Editing a minibinder against protein ArsC

Target, protein ArsC: MTPSVLFVCVHNAGRSQMAAGWLRHLAGDAVEVRSAGSQPGERVNPAAVDAMAEVGIDISDQRPKVLTADAVEASDVVITMGCRDACPVFPGTRYLDWQLDDPAGKGVESVRPIRDEIERRIRGLLAELGVSSPA

Starting binder, 64 residues: EKTLFDQLKELAKESKDADEFLELLKKNLDPPYRDEYQEQFSGMKEERAAEMIFNQFKMMRNAR

In silico complex, binder last:
């Protein structure tokens, strides 16, 4: 009965990595967390790594990875993040779309508001899933 | 037996674009399937969900 959440953006280098980082940090073993991109980049966005490190979350060891139909089918909830990319649609999977600014090409100062909006949305998601979140 | 996804596929085949698909969904999705649809897609704007679903089934309009 562990919910499984998949975050999808274009490159899997910024938004979806920060979201996955927040959810892993706040929920631990209570949620299975995945992320992917429709056109994965070569590495996690360094400004996103730095912004997350400021709040005590390490995503520096993550790698962008391609979105697969298997990952979508395995997930209870799939959250797309301001991208128009095709996402496979399966029975029984719940789909959400979060409109988030793109951190690509921005310095850490511009990424911080994006990081903080993701935190707010993740805390809302945890409340909806019935998973406790630390203060 | 007919599933929600069977209905979505049929409606997409009858639609020329995602806007028409959305209008057919509103008119033609039977109540049991409407609840299932809402469970899956109510976390997206109607137009976004319709576009995503229509685009997935768009290739099937070209198949035999």
């Amino acid at each position: 009965m562990t919910p499984s959440v998949l975050f999808v953006c274009v490159h899997n280098a910024g938004r979806s990595q920060m979201a996955a980082g927040w959810l892993r940090h706040l929920a631990g073993d209570a949620v299975e967390v995945r992320s992917a991109g429709s056109q994965p980049g070569e590495r996690v966005n360094p400004a996103a790594v730095d912004a997350m490190a400021e709040v005590g979350i390490d995503i520096s060891d993550q790698r962008p990875k391609v979105l697969t139909a298997d990952a979508v089918e395995a997930s209870d909830v799939v959250i797309t993040m301001g991208c128009r990319d095709a996402c496979p649609v399966f029975p029984g999977t719940r789909y959400l779309d979060w409109q988030l600014d793109d951190p690509a090409g921005k310095g850490v100062e511009s990424v911080r508001p994006i990081r903080d909006e993701i935190e707010r949305r993740i805390r809302g998601l945890l409340a909806e899933l019935g998973v406790s979140s630390p203060a | 037996e007919k599933t929600l996804f069977d209905q979505l596929k049929e409606l997409a085949k009858e639609s020329k674009d995602a806007d028409e698909f959305l209008e057919l969904l509103k008119k033609n999705l039977d109540p049991p399937y409407r609840d299932e649809y809402q469970e899956q897609f109510s976390g997206m704007k109607e137009e976004r969900a319709a576009e995503m679903i229509f685009n997935q089934f768009k290739m099937m309009r070209n198949a035999r």

The site on the target combines a loop, which presents the nonpolar run P88, V89, F90 and P91, with a strand running from R94 to D97. Binder residues F5 and Q56 cover the loop, while Q40 and G43 form backbone hydrogen bonds with the strand and M44 lies along it. Binder F41 and M52 bridge the two parts, and binder E51 forms a salt bridge with target R84. All structures and effects on binding described here are computed predictions, not measurements. Each mutant is made from and compared with the current lead, initially the starting binder.

Q: What does Q40Y/R48T do? Binder Q40 hydrogen-bonds to the backbone of target F90, T93 and Y95 and rests against P91 and T93. Binder R48 bonds to the backbone of target C83 and forms a salt bridge with D97.

A: The mutant ranks worse and is dropped. It has no reliable placement on the target. Tyrosine probably cannot reproduce the glutamine amide's hydrogen bonds, and threonine lacks arginine's reach and charge, but either edit could be responsible.

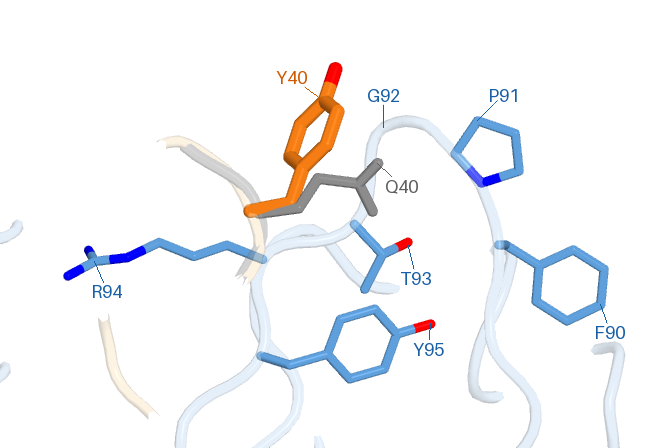
Q40Y beside target F90 through Y95, with the old side chain gray, the new one orange and target residues blue. These views use one predicted model apiece and draw its polar contacts as dashes; the text goes by what most predictions agree on, which may be fewer bonds.

Q: How does G43M/M44S fare? In this binder loop, G43 pairs its backbone with target D97, and M44 lies against target Y95, L96 and D97.

A: It is strongly disfavored by the calculation, which leaves its bound position uncertain. A side chain at position 43 may strain the loop, while serine gives up most of methionine's nonpolar surface. The two effects cannot be separated here.

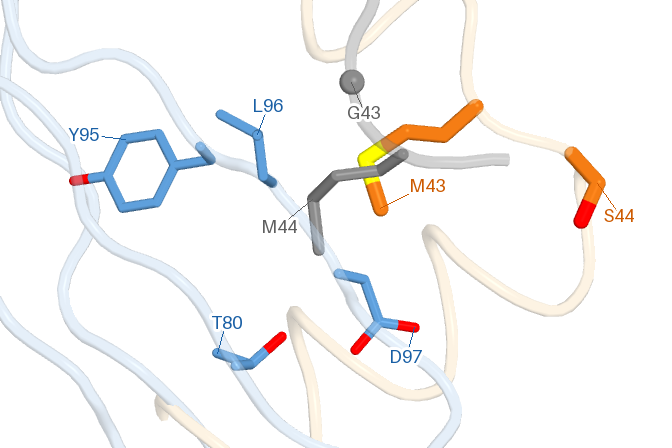
G43M/M44S laid onto the earlier design's pose, with target T80, Y95, L96 and D97.

Q: What about R48F alone, replacing the binder arginine that reaches target C83 and D97?

A: It ranks about the same, so the current lead stays. The new ring leans on target R84, and binder Q56 loses touch with target P88. The arginine's polar contacts seem dispensable, or else the new packing makes up for them.

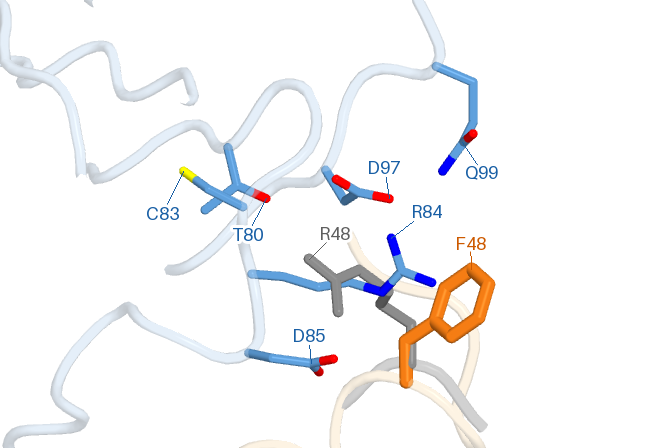
R48F with target T80, C83, R84, D85, D97 and Q99.

Q: Binder F41 sits against target V89 and Y95. What follows from F41L?

A: This mutant is expected to be a far weaker binder, and no dependable complex emerges. Leucine is also hydrophobic, so the position probably needs the size or flat aromatic face of phenylalanine to span the target's loop and strand.

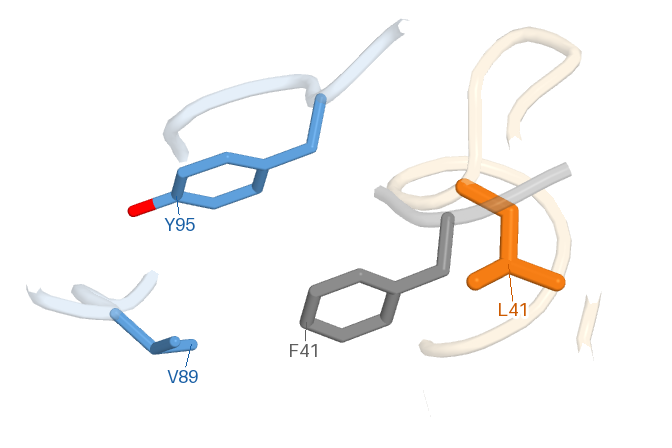
F41L laid onto the earlier design's pose, with target V89 and Y95.

Q: What happens with P32E/E39D in the binder's third helix? P32 has no lasting contact with the target, and E39 only grazes target R94.

A: The pair ranks better and becomes the current lead. E32 still makes no lasting contact and D39 still just brushes R94, so the contacts do not explain the gain. Removing a proline may steady the helix that carries Q40 and F41, but neither edit is tested alone.

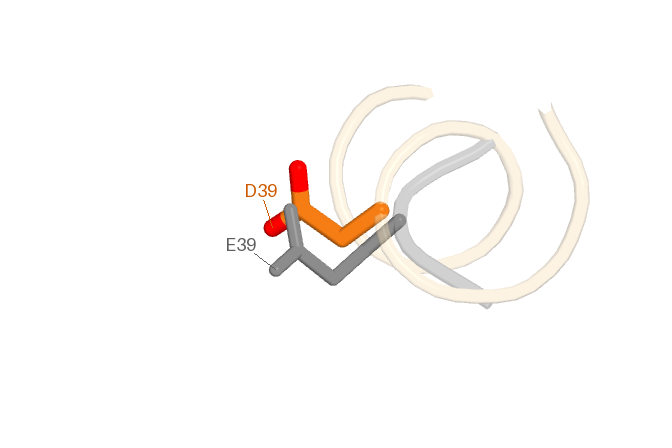
E39D, with no target residue close enough to be drawn.

Q: Binder Q56, in the fourth helix, touches target P88 and V89 and hydrogen-bonds to the V89 backbone. How does Q56H compare?

A: The calculation favors it, and it is carried forward. Histidine keeps the same packing partners and the same hydrogen bond. Its ring may offer the nonpolar loop a broader, less flexible surface while still supplying a donor.

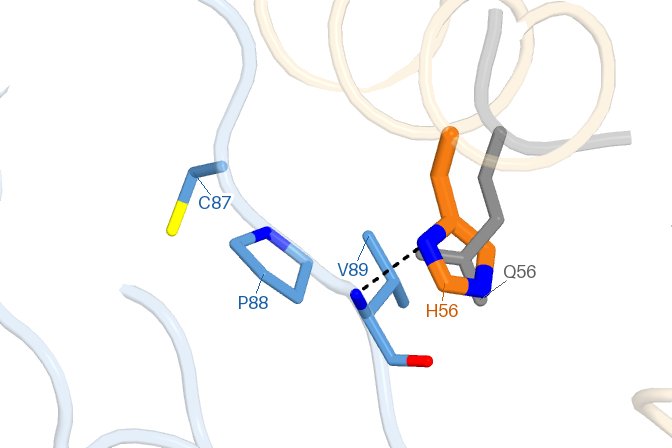
Q56H with target C87, P88 and V89.

Q: What comes of F5Y/R48G? Binder F5, in the first helix, covers target V89, F90 and P91. In the current lead, binder R48 bonds only to the backbone of target C83.

A: The mutant ranks far worse and is set aside. How it would sit on the target is unclear. The added hydroxyl may be costly to bury against a nonpolar patch, and glycine may loosen the fourth helix; either or both could matter.

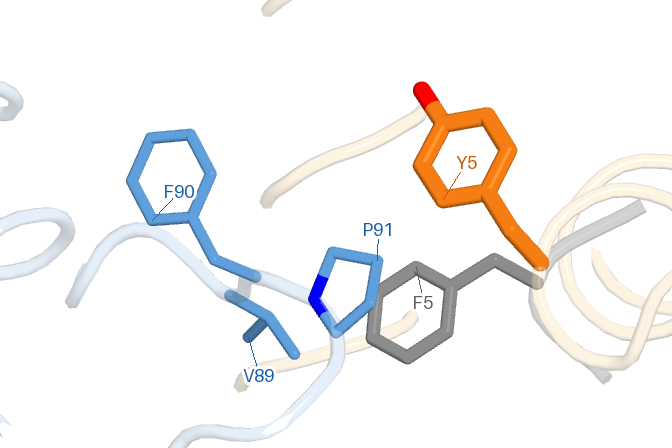
F5Y laid onto the earlier design's pose, with target V89, F90 and P91.

Q: How does M44W fare, enlarging the binder side chain that lies along target Y95, L96 and D97?

A: It is heavily disfavored by the calculation. Tryptophan keeps those neighbors and adds hydrogen bonds to target T80 and the L96 backbone, but binder M52 leaves target V89 and Y95 for A86. The bulky ring appears to disturb central packing that is worth more than the added bonds.

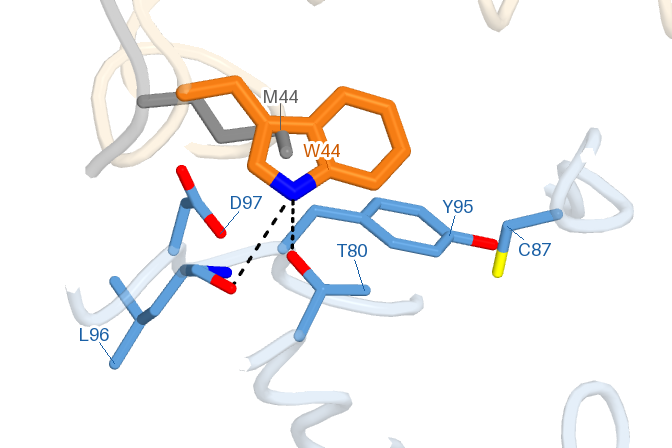
M44W with target T80, C87, Y95, L96 and D97.

Q: What does F5M/K9E do to the first helix? Binder F5 rests on target V89, F90 and P91, whereas K9 has no regular partner on the target.

A: This mutant is expected to be a stronger binder, and both edits join the current lead. M5 covers the same residues, and E9 gains no partner. Flexible methionine may fit the loop well, or the charge reversal may help indirectly, but the contacts do not settle it.

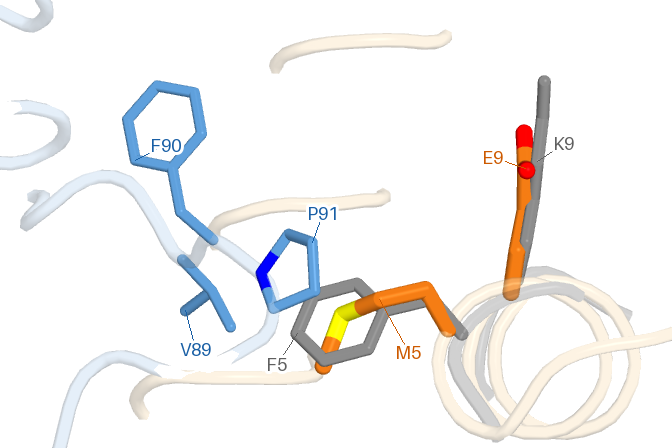
F5M/K9E with target V89, F90 and P91.

Q: And A18S, at a position in the binder's second helix that does not engage the target?

A: The ranking is essentially unchanged, and the edit is not kept. Serine also stays out of the interface. Binder Q40 loses its packing against target T93, apparently at little cost.

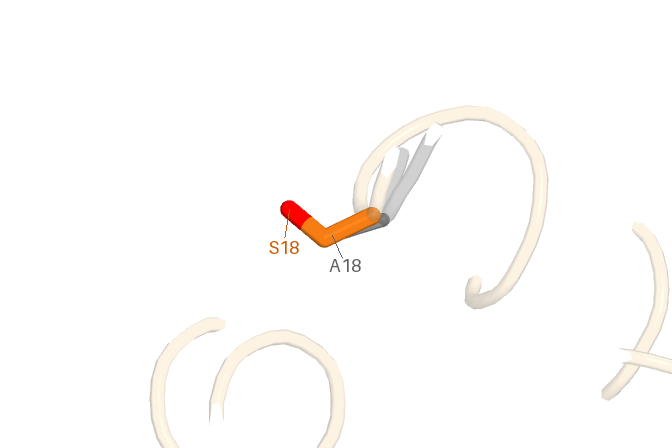
A18S, with no target residue near enough to be shown.

Q: Binder M5 meets target V89, F90 and P91, and binder D39 skims target R94. What is the effect of M5F/D39K?

A: It ranks level with the current lead, which is retained. F5 meets the same residues, K39 skims R94, and binder Q40 gains a hydrogen bond to the backbone of target G92. Unless the edits offset each other, position 5 accepts either nonpolar residue and the charge at 39 matters little.

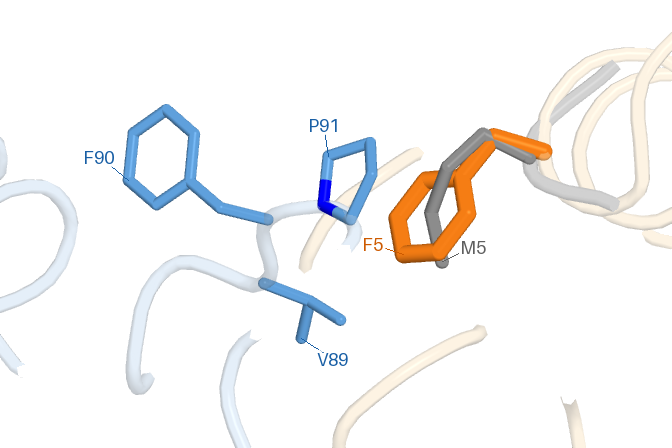
M5F with target V89, F90 and P91.

Q: How does G43K/M59A compare? Binder G43 makes a backbone hydrogen bond with target D97, and binder M59 has only a glancing contact with target A86.

A: It ranks far worse, with no trustworthy bound arrangement. Both mutants that replace G43 fare very poorly, suggesting that the loop needs glycine's small size or backbone freedom. Each carries a second edit, however, so this remains an inference.

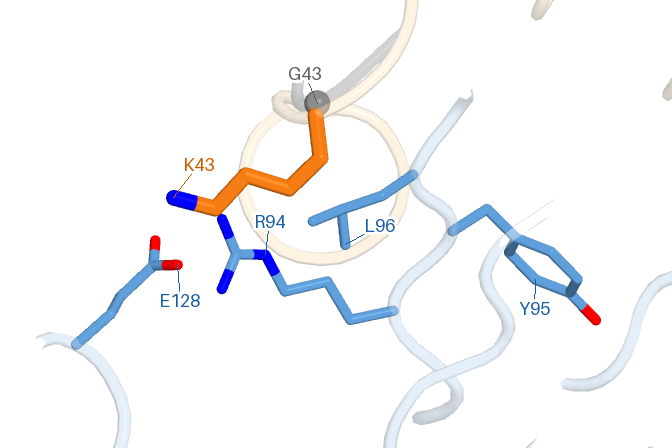
G43K laid onto the earlier design's pose, with target R94, Y95, L96 and E128.

Q: What about S15A, at a binder loop residue with no persistent target contact?

A: The calculation has no real preference, and serine stays. Alanine makes no persistent contact either, so the hydroxyl seems unimportant to the interface.

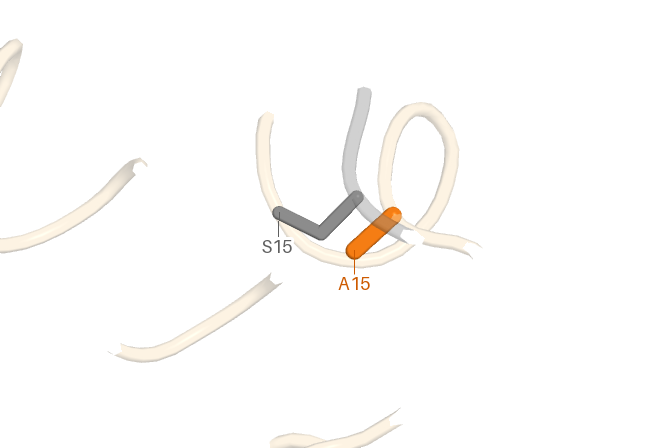
S15A, with no target residue within drawing range.

Q: What follows from F41V/M52E? Both binder residues press against target V89 and Y95, and M52 also reaches target C87.

A: A much weaker binder is expected, and the mutant cannot be placed with confidence. Valine removes the ring at 41, as leucine does, and glutamate would bring a charge into a nonpolar cluster. Given F41L, the first edit might account for the loss by itself.

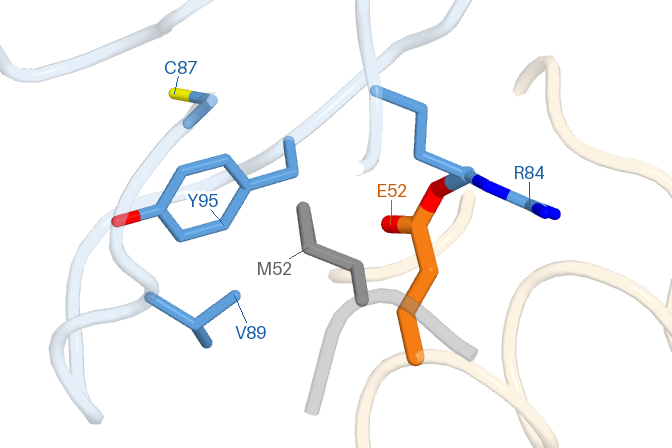
M52E with target R84, C87, V89 and Y95.

Q: Binder K13, in the first helix, has no consistent contact with the target. What does K13A do?

A: It ranks about equal and is not adopted. Alanine likewise stays clear of the target, and this positive charge appears to contribute little.

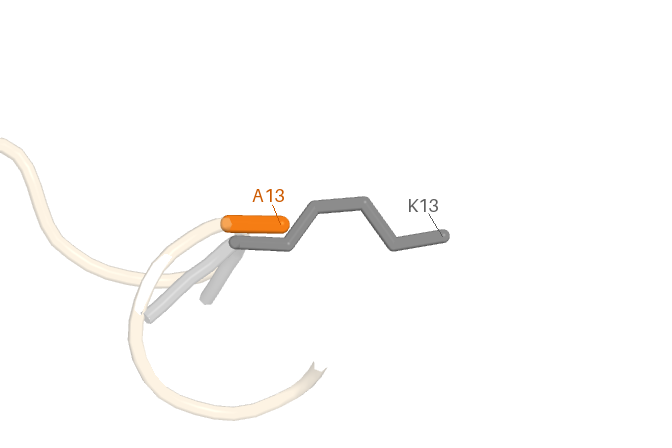
K13A, with no target residue close enough to appear.

Q: How does K2R/M5F fare? Binder K2 lies in a loop without a stable target partner, while M5 covers target V89, F90 and P91.

A: It is neither favored nor disfavored, so the current lead stands. R2 finds no stable partner, and F5 covers the same patch. Restoring phenylalanine again makes little difference, which hints that K9E contributes to the earlier gain, although no mutant isolates it.

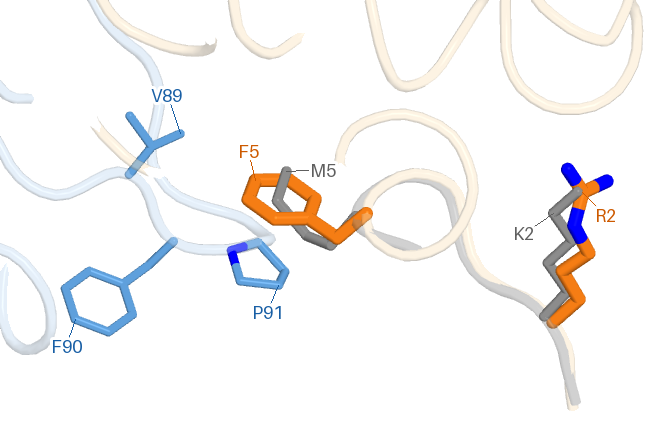
K2R/M5F with target V89, F90 and P91.

The best design overall carries F5M/K9E/P32E/E39D/Q56H. It ranks far better than the starting binder, and its interface is predicted with confidence.

Final binder: EKTLMDQLEELAKESKDADEFLELLKKNLDPEYRDEYQDQFSGMKEERAAEMIFNHFKMMRNAR

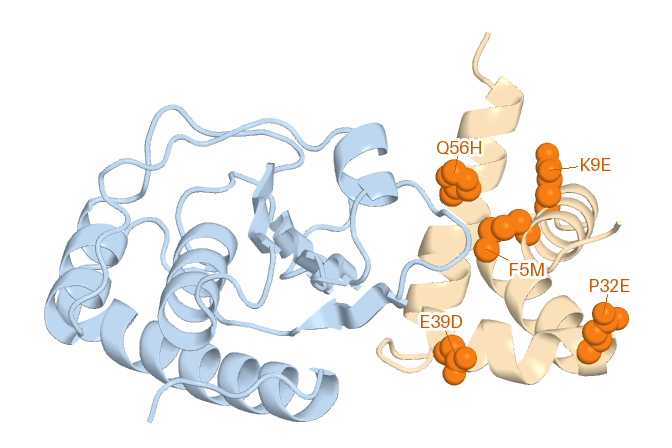
The whole final complex, with the target pale blue, the binder pale orange and side chains that differ from the start as orange spheres.

The predictions favor a binder that covers target V89 and Y95 with well-fitted nonpolar side chains and pairs its backbone with the target strand. On the binder, that means phenylalanine at 41 and methionine at 44 and 52, with glutamine at 40 and glycine at 43 supplying hydrogen bonds, although the evidence for 40, 43 and 52 comes from paired edits. Against the target loop, they favor methionine or phenylalanine at 5 and histidine over glutamine at 56.

At the rim, binder E51 keeps its salt bridge with target R84 but is never tested. Binder R48 ends up against R84 despite their like charges, and phenylalanine is tolerated there in the starting design. Binder E9, E32 and D39 are worth retaining, though contacts do not explain their value. The predictions argue against shrinking F41 or putting tryptophan at 44, even for extra hydrogen bonds. Less certainly, they also discourage a side chain at 43, serine at 44, a charge at 52, tyrosine at 5 or 40, and glycine or threonine at 48.